# Changing an antibody Fv against a STAS domain protein

The target was a STAS domain-containing protein from Streptosporangiales.

Target sequence: MYDRRPPRSRMTFETDDRARVTLVSHPFGLRITGEIDRGNRHLLAGALTWALLAGSHDIRLDLSGLTFIDVAGMRLIVTAAARLSSDREVILDPISPAVRRVLSLTGWDQAPGLRVCS

Starting Fv, numbered sequentially along each chain: VH: EVQLLESGGDLIQPGGSLRLSCAASGVTLSDYFMSWVRQAPGKGLEWVSIILDADITRYADSVKGRFTISRDNSKNTLYLQMHSLRAEDTAVYYCARENKRSSMDVWGKGTTVTVSS VL: DIVMTQSPSFLSASVGDRVTITCRASQGIGNDLAWYQQKPGKAPKLLIQADGTLHSGVPSRFSGSGSGTEFTLTISSLQPEDFATYYCQQAYGQSVTFGQGTKVEIK

Folding the sequences together gives this model.
């Protein structure tokens, strides 16, 4: 009977004291705020796994409030994009300066299945 | 208190090799992007190299192919391996921690490399 | 590489003066620019973070402004301890570059 649909509250998806991941429904995706590092990267991994499995739409990530992400954290997003079928994308819209910096340093703004919007 | 301490600077002949170390205390280096920045006598700051987590690295064009940045997480120590040294590599070399706002908020005291025949 | 050009290279001012240092980027860098102070024989010290905010412990007389290609560091009332060389630094591209520096001398 239980499914993996988001809770009734749009603010209760995943959180800890340094980061918050919430469902956005129009357009389908996630909003991620705060800092993602080794201590809480699993929150992002869980949310991305859920989003991959929850439907057939593009996955839009609002990263405007993501003030820090490390390379391992960005790799989770890039890997999620690579797992999508060819008619779906992970769309980063908007990105923060921290996200842009990591994309610049890694060169992953051109990764398969990923689209980056300012 | 976060502290960075460079060592390994020396006087060396052109074409020589040298390895600089940067020991860190009060911080886990693998949690941060780390840079080497150098300053030739009487000159401005010049970025040399950065290492991210997952061993992603970038280099200034002036040192590509000659310098290698690395990190030993078990020793909490950053390295700069330098080969084919030239007179223009003469400088004070700083290691610097990049904070989570993409800014270098902790610097070591520097170690001096002199390349002279 | 993104070239960062500071102006002026040297500046002489009196205690209490308002001092403005400019930094121009060879391409747009959003607001991804930090400012550093360096005194002779010392390592650089962060003043203004790449998001434009003041670094912890830096006096409020320092401020940064600008975006795109033109940025300014302002010292609203120059103090004797502000004798130093000031550097801008971009954190936008695949590399890091510093401006050539601006030496501030007290007259």
């Amino acid at each position: 009977m239980y499914d993996r649909r988001p809770p009734r509250s749009r603010m209760t998806f995943e959180t800890d004291d340094r980061a918050r991941v919430t469902l956005v429904s129009h357009p389908f995706g996630l909003r991620i705020t705060g800092e993602i590092d080794r201590g809480n990267r699993h929150l992002l991994a869980g949310a991305l796994t859920w989003a991959l499995l929850a439907g057939s739409h593009d996955i839009r990530l609002d990263l405007s409030g993501l003030t820090f992400i490390d390379v391992a954290g960005m790799r989770l997003i890039v890997t999620a994009a690579a797992r999508l079928s060819s008619d779906r994308e992970v769309i980063l819209d908007p990105i923060s300066p921290a996200v842009r910096r990591v994309l610049s340093l890694t060169g992953w703004d051109q990764a398969p299945g990923l689209r980056v919007c300012s | 208190e976060v502290q960075l301490l460079e060592s390994g600077g020396d006087l060396i002949q052109p074409g020589g090799s040298l390895r600089l170390s940067c020991a860190a205390s009060g911080v886990t280096l693998s949690d941060y992007f780390m840079s080497w920045v150098r300053q030739a006598p009487g000159k401005g700051l010049e970025w040399v190299s950065i290492i991210l987590d997952a061993d992603i690295t970038r280099y200034a064009d002036s040192v590509k192919g000659r310098f290698t940045i690395s990190r030993d997480n078990s020793k909490n120590t950053l390295y700069l391996q330098m080969h084919s040294l030239r007179a223009e590599d003469t400088a004070v070399y700083y290691c610097a921690r990049e904070n989570k706002r993409s800014s270098m908020d902790v610097w070591g005291k520097g170690t001096t490399v002199t390349v002279s025949s | 590489d993104i070239v960062m050009t500071q102006s002026p290279s040297f500046l002489s001012a009196s205690v209490g003066d308002r001092v403005t240092i400019t930094c121009r980027a060879s391409q747009g860098i959003g607001n991804d620019l930090a400012w550093y102070q360096q005194k002779p024989g010392k390592a650089p010290k962060l003043l203004i973070q790449a998001d434009g905010t003041l670094h912890s412990g830096v006096p409020s007389r320092f401020s940064g402004s600008g975006s795109g290609t033109e940025f300014t560091l302002t010292i609203s009332s120059l103090q004797p301890e502000d004798f130093a060389t000031y550097y801008c630094q971009q954190a936008y591209g695949q590399s890091v570059t510093f401006g050539q520096g601006t030496k501030v001398e007290i007259k």

All structures and outcomes here are computed predictions, with no binding measurements behind them.

## Step 1: VH D31E/R58I and VL A91Q

These changes scored far below the starting design, which was retained. VH E31 preserved the salt bridge to target R38, and VL Q91 gained contact with target R101. VH I58 still lay against target L105 but could not replace arginine's hydrogen bond to its backbone. Elsewhere, the salt bridge from VH K100 to target E35 disappeared. These polar losses may have mattered, although no single change could be blamed.

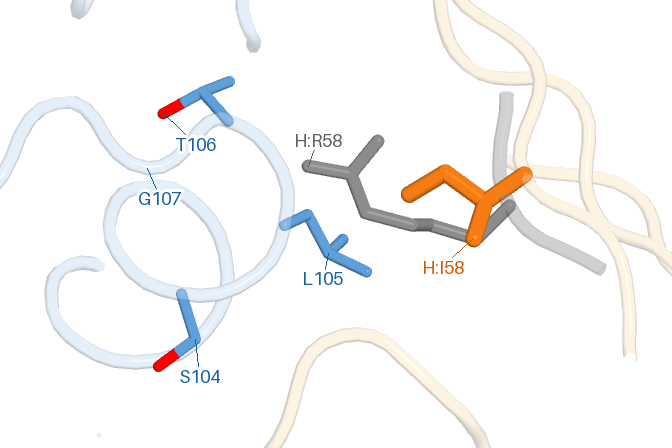
VH R58I beside target S104, L105, T106 and G107, with the old side chain gray, the new one orange and target residues blue. Dashes in these pictures mark polar contacts in a single prediction; the discussion ignores those that don't recur across predictions.

## Step 2: VL Y92R/V96S

The pair was predicted to be tolerated, without improvement, and was not carried forward. In CDR-L3, VL S96 formed a hydrogen bond to target R101, which valine had only grazed. VL R92 rested against target R100 as tyrosine had, but lost a backbone hydrogen bond to it and brought two positive charges together. Gain and cost may have cancelled.

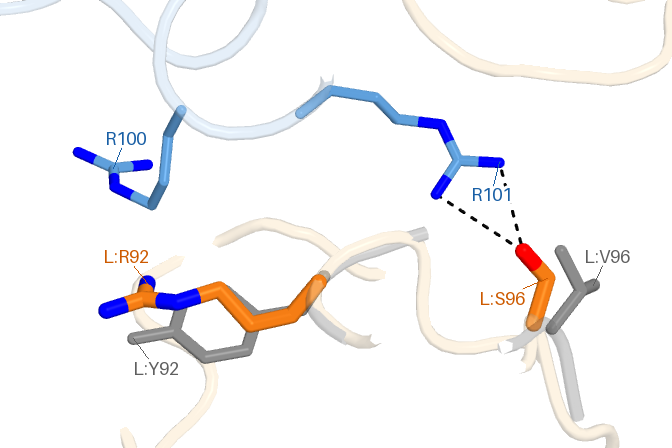
VL Y92R/V96S with target R100 and R101.

## Step 3: VH K100E

This change was predicted to be severely damaging and was discarded. In CDR-H3, VH K100 had formed salt bridges with target E35 and D37 while lying against F68. The variant could not be placed confidently on the target, plausibly because glutamate put a negative charge opposite two acidic loop residues.

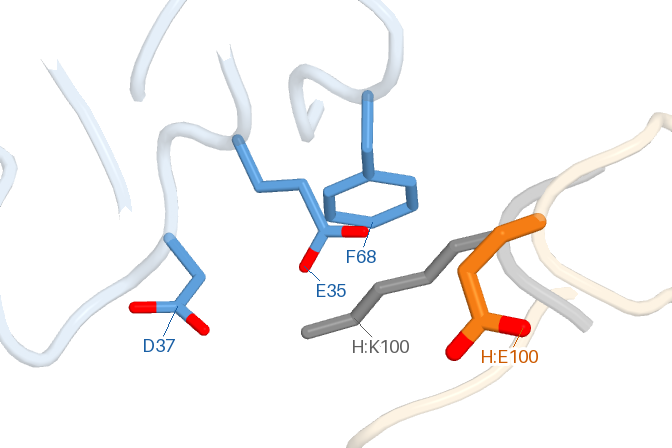
VH K100E with target E35, D37 and F68.

## Step 4: VH S30T/D53S and VL Y92R

The calculation strongly disfavored this combination, so the starting design remained the best so far. VH T30 kept the hydrogen bond to target R38, and VL R92 behaved as in step 2. In CDR-H2, VH D53 had hydrogen-bonded to the backbone of target V71 and A72, whereas serine merely touched V71. Carboxylates suit the exposed backbone NH groups at the start of a helix, making this loss the likeliest cause.

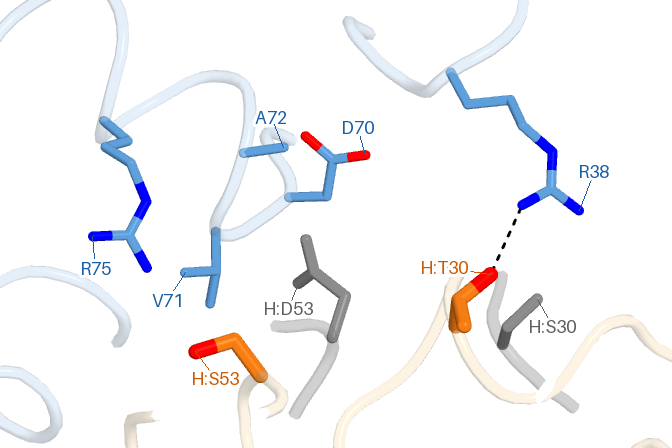
VH D53S/S30T with target R38, D70, V71, A72 and R75.

## Step 5: VH K100Q and VL Q94H

This variant fell far below the best design so far and was dropped. VL H94, like the glutamine before it, hardly reached target S104 and L105. VH Q100 retained contact with target F68 but lost both salt bridges, suggesting that a neutral polar group could not substitute for the positive charge.

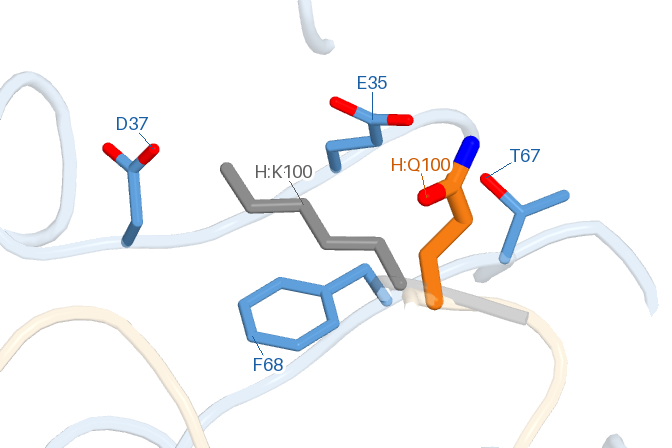
VH K100Q with target E35, D37, T67 and F68.

## Step 6: VH S30G and VL Y92R

These changes scored about level with the best design so far and were not adopted. Glycine removed the hydrogen bond from VH S30, in CDR-H1, to target R38. VL R92 still leaned on target R100 but lacked tyrosine's backbone hydrogen bonds to R100 and S104. Those bonds therefore appeared dispensable.

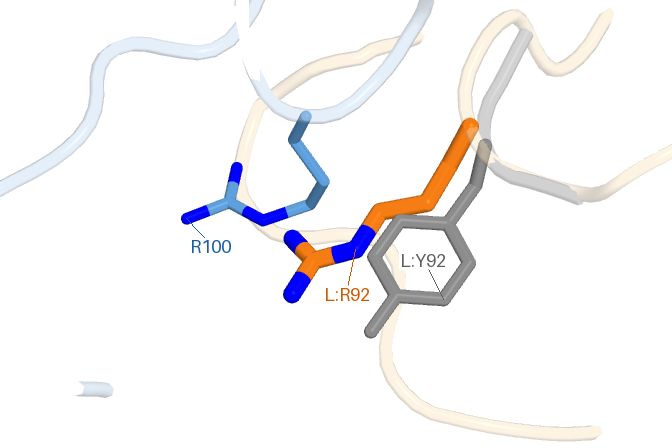
VL Y92R beside target R100.

## Step 7: VH S30A/K100F and VL Y92F

The combination was predicted to destabilize the complex and was set aside. VH A30 and VL F92 gave up the bonds that had seemed expendable in step 6. VH F100 packed against target E35 and F68, but an aromatic ring cannot form salt bridges. The missing charge was thus the more probable explanation.

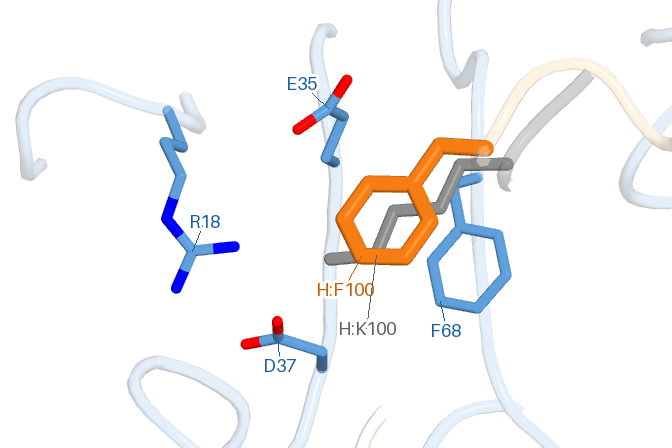
VH K100F with target R18, E35, D37 and F68.

## Step 8: VH D53H/R101H/S102T

These changes were heavily disfavored by the calculation, leaving the starting design in place. No reliable binding arrangement emerged. VH R101 and S102 had only brushed the target, whereas VH D53 had held the backbone of target V71 and A72. Losing that anchor could explain the result, though an altered CDR-H3 shape could too.

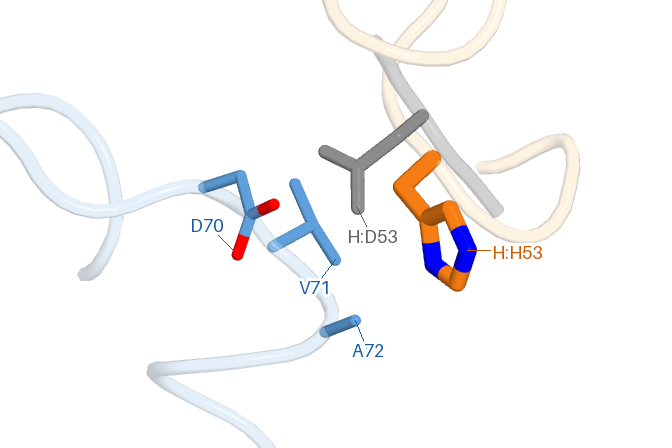
VH D53H with target D70, V71 and A72.

## Step 9: VH K100R

This change was predicted to be advantageous, and the variant became the best design so far. Arginine preserved lysine's salt bridges to target E35 and D37 and its contact with F68, and added packing against D37. Its broad, flat guanidinium group probably fitted the acidic patch better, despite the nearby positive charge of target R18.

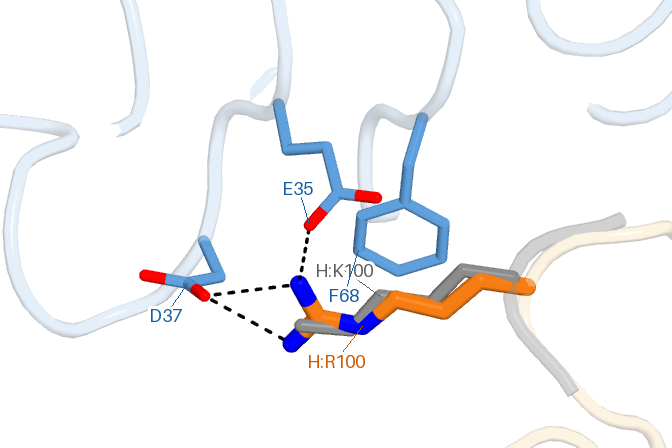
VH K100R with target E35, D37 and F68.

## Step 10: VH S30A/I56F/R100S

The variant scored far below the step 9 design, which was kept. VH position 30 had little contact to lose, and VH F56 added target V71 to isoleucine's contacts with T106 and W108. However, VH S100 formed neither salt bridge, and VH D53 lost its hydrogen bond to target V71. Extra hydrophobic contact apparently could not compensate, although the phenylalanine was never assessed alone.

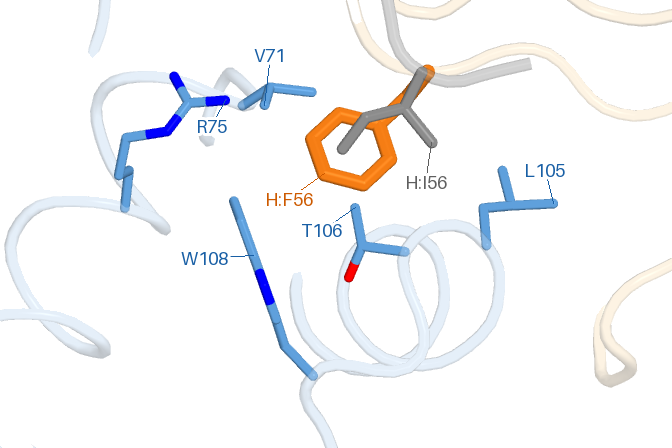
VH I56F with target V71, R75, L105, T106 and W108.

## Step 11: VH L52S and VL G30W

Together these were predicted to stabilize the complex, and both were carried forward. The smaller VH S52 stayed against target V71 but no longer reached L105, which VL Q94 now contacted. In CDR-L1, where glycine had made no lasting contact, VL W30 lay against target R100 and S118. An indole ring offers arginine a favorable surface, a plausible source of the gain, but the two changes were not separated.

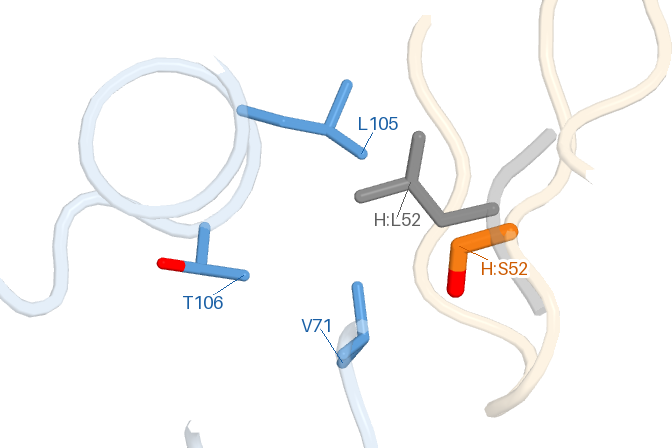
VH L52S with target V71, L105 and T106.

## Step 12: VH R100E

The calculation strongly disfavored this change, and the step 11 design stood. VH E100 still touched target F68, but the salt bridges to E35 and D37 were gone. As in step 3, charge reversal alone was enough, consistent with repulsion by the acidic pair.

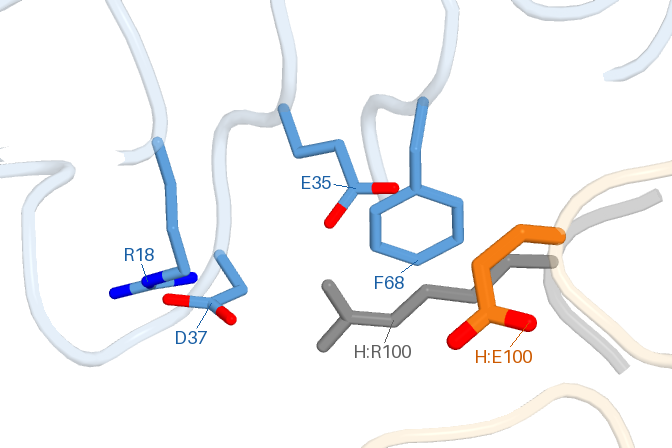
VH R100E with target R18, E35, D37 and F68.

## Step 13: VH S30Y/D53K

This pair was predicted to be highly damaging and was rejected. VH S30 had hydrogen-bonded to target R38, and VH D53 to the backbone of V71 and A72, but the variant had no dependable placement. Lysine might have seemed a good partner for nearby target D70, yet its side chain cannot accept hydrogen bonds from backbone NH groups. The bulky tyrosine may also have contributed.

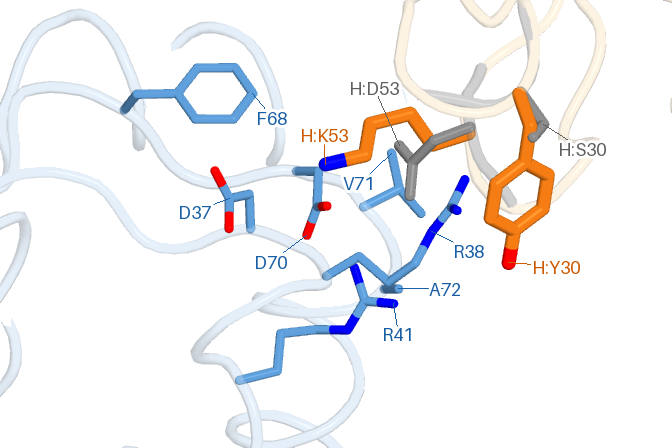
VH D53K/S30Y, laid onto the earlier design's pose, with target D37, R38, R41, F68, D70, V71 and A72.

## Step 14: VH S102Y and VL A91I/Q94R

These changes scored above the best design so far and were all kept. VH S102 had touched only target R101; tyrosine also reached F68, A98 and V102 and hydrogen-bonded to the backbone of I69. VL I91 packed against target R101, which alanine had scarcely reached. VL R94 traded glutamine's packing on target S104 and L105 for an additional hydrogen bond to the S104 backbone. Better filling of the interface probably helped, though individual contributions remained unknown.

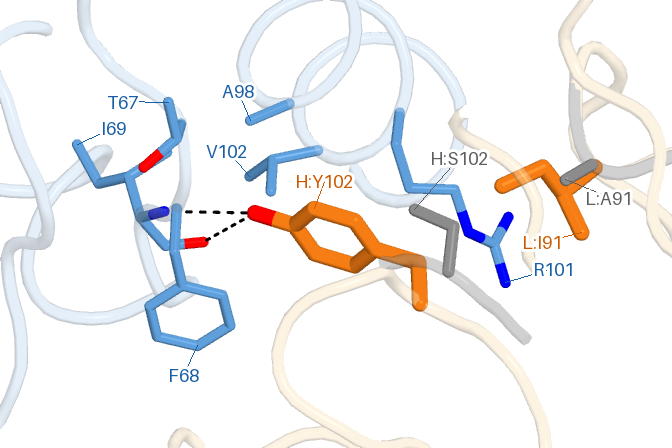
VH S102Y and VL A91I with target T67, F68, I69, A98, R101 and V102.

## The final design and what the predictions favor

The step 14 design was the best overall and scored far above the start, with a confidently modelled interface. It carried VH L52S/K100R/S102Y and VL G30W/A91I/Q94R.

Final Fv: VH: EVQLLESGGDLIQPGGSLRLSCAASGVTLSDYFMSWVRQAPGKGLEWVSIISDADITRYADSVKGRFTISRDNSKNTLYLQMHSLRAEDTAVYYCARENRRYSMDVWGKGTTVTVSS VL: DIVMTQSPSFLSASVGDRVTITCRASQGIWNDLAWYQQKPGKAPKLLIQADGTLHSGVPSRFSGSGSGTEFTLTISSLQPEDFATYYCQQIYGRSVTFGQGTKVEIK

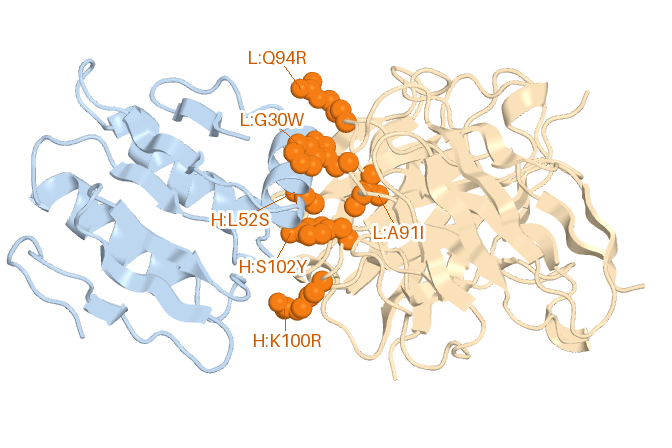
The final complex, with the target pale blue, the binder pale orange and side chains that differ from the start as orange spheres.

The predictions favored a positive side chain at VH 100, preferably arginine, facing target E35 and D37. They also supported aspartate at VH 53, against the backbone of target V71 and A72, although every replacement there came with other changes.

Around these anchors, the favored design paired VH D31, VH E98 and VL D32 with target R38, R101 and R100, respectively. VH F33 covered target V71, V102 and L105, while VH R58 and VL R94 bonded to the target backbone from S104 to T106. Large aromatic or aliphatic side chains at VH 102, VL 30 and VL 91 were favored in combinations that added packing around target F68, R100 and R101. VH 30 and VL 92 appeared more permissive.

The changes to avoid, by these predictions, were acidic or neutral residues at VH 100 and replacement of VH D53, even by a residue whose charge seemed better matched to target D70.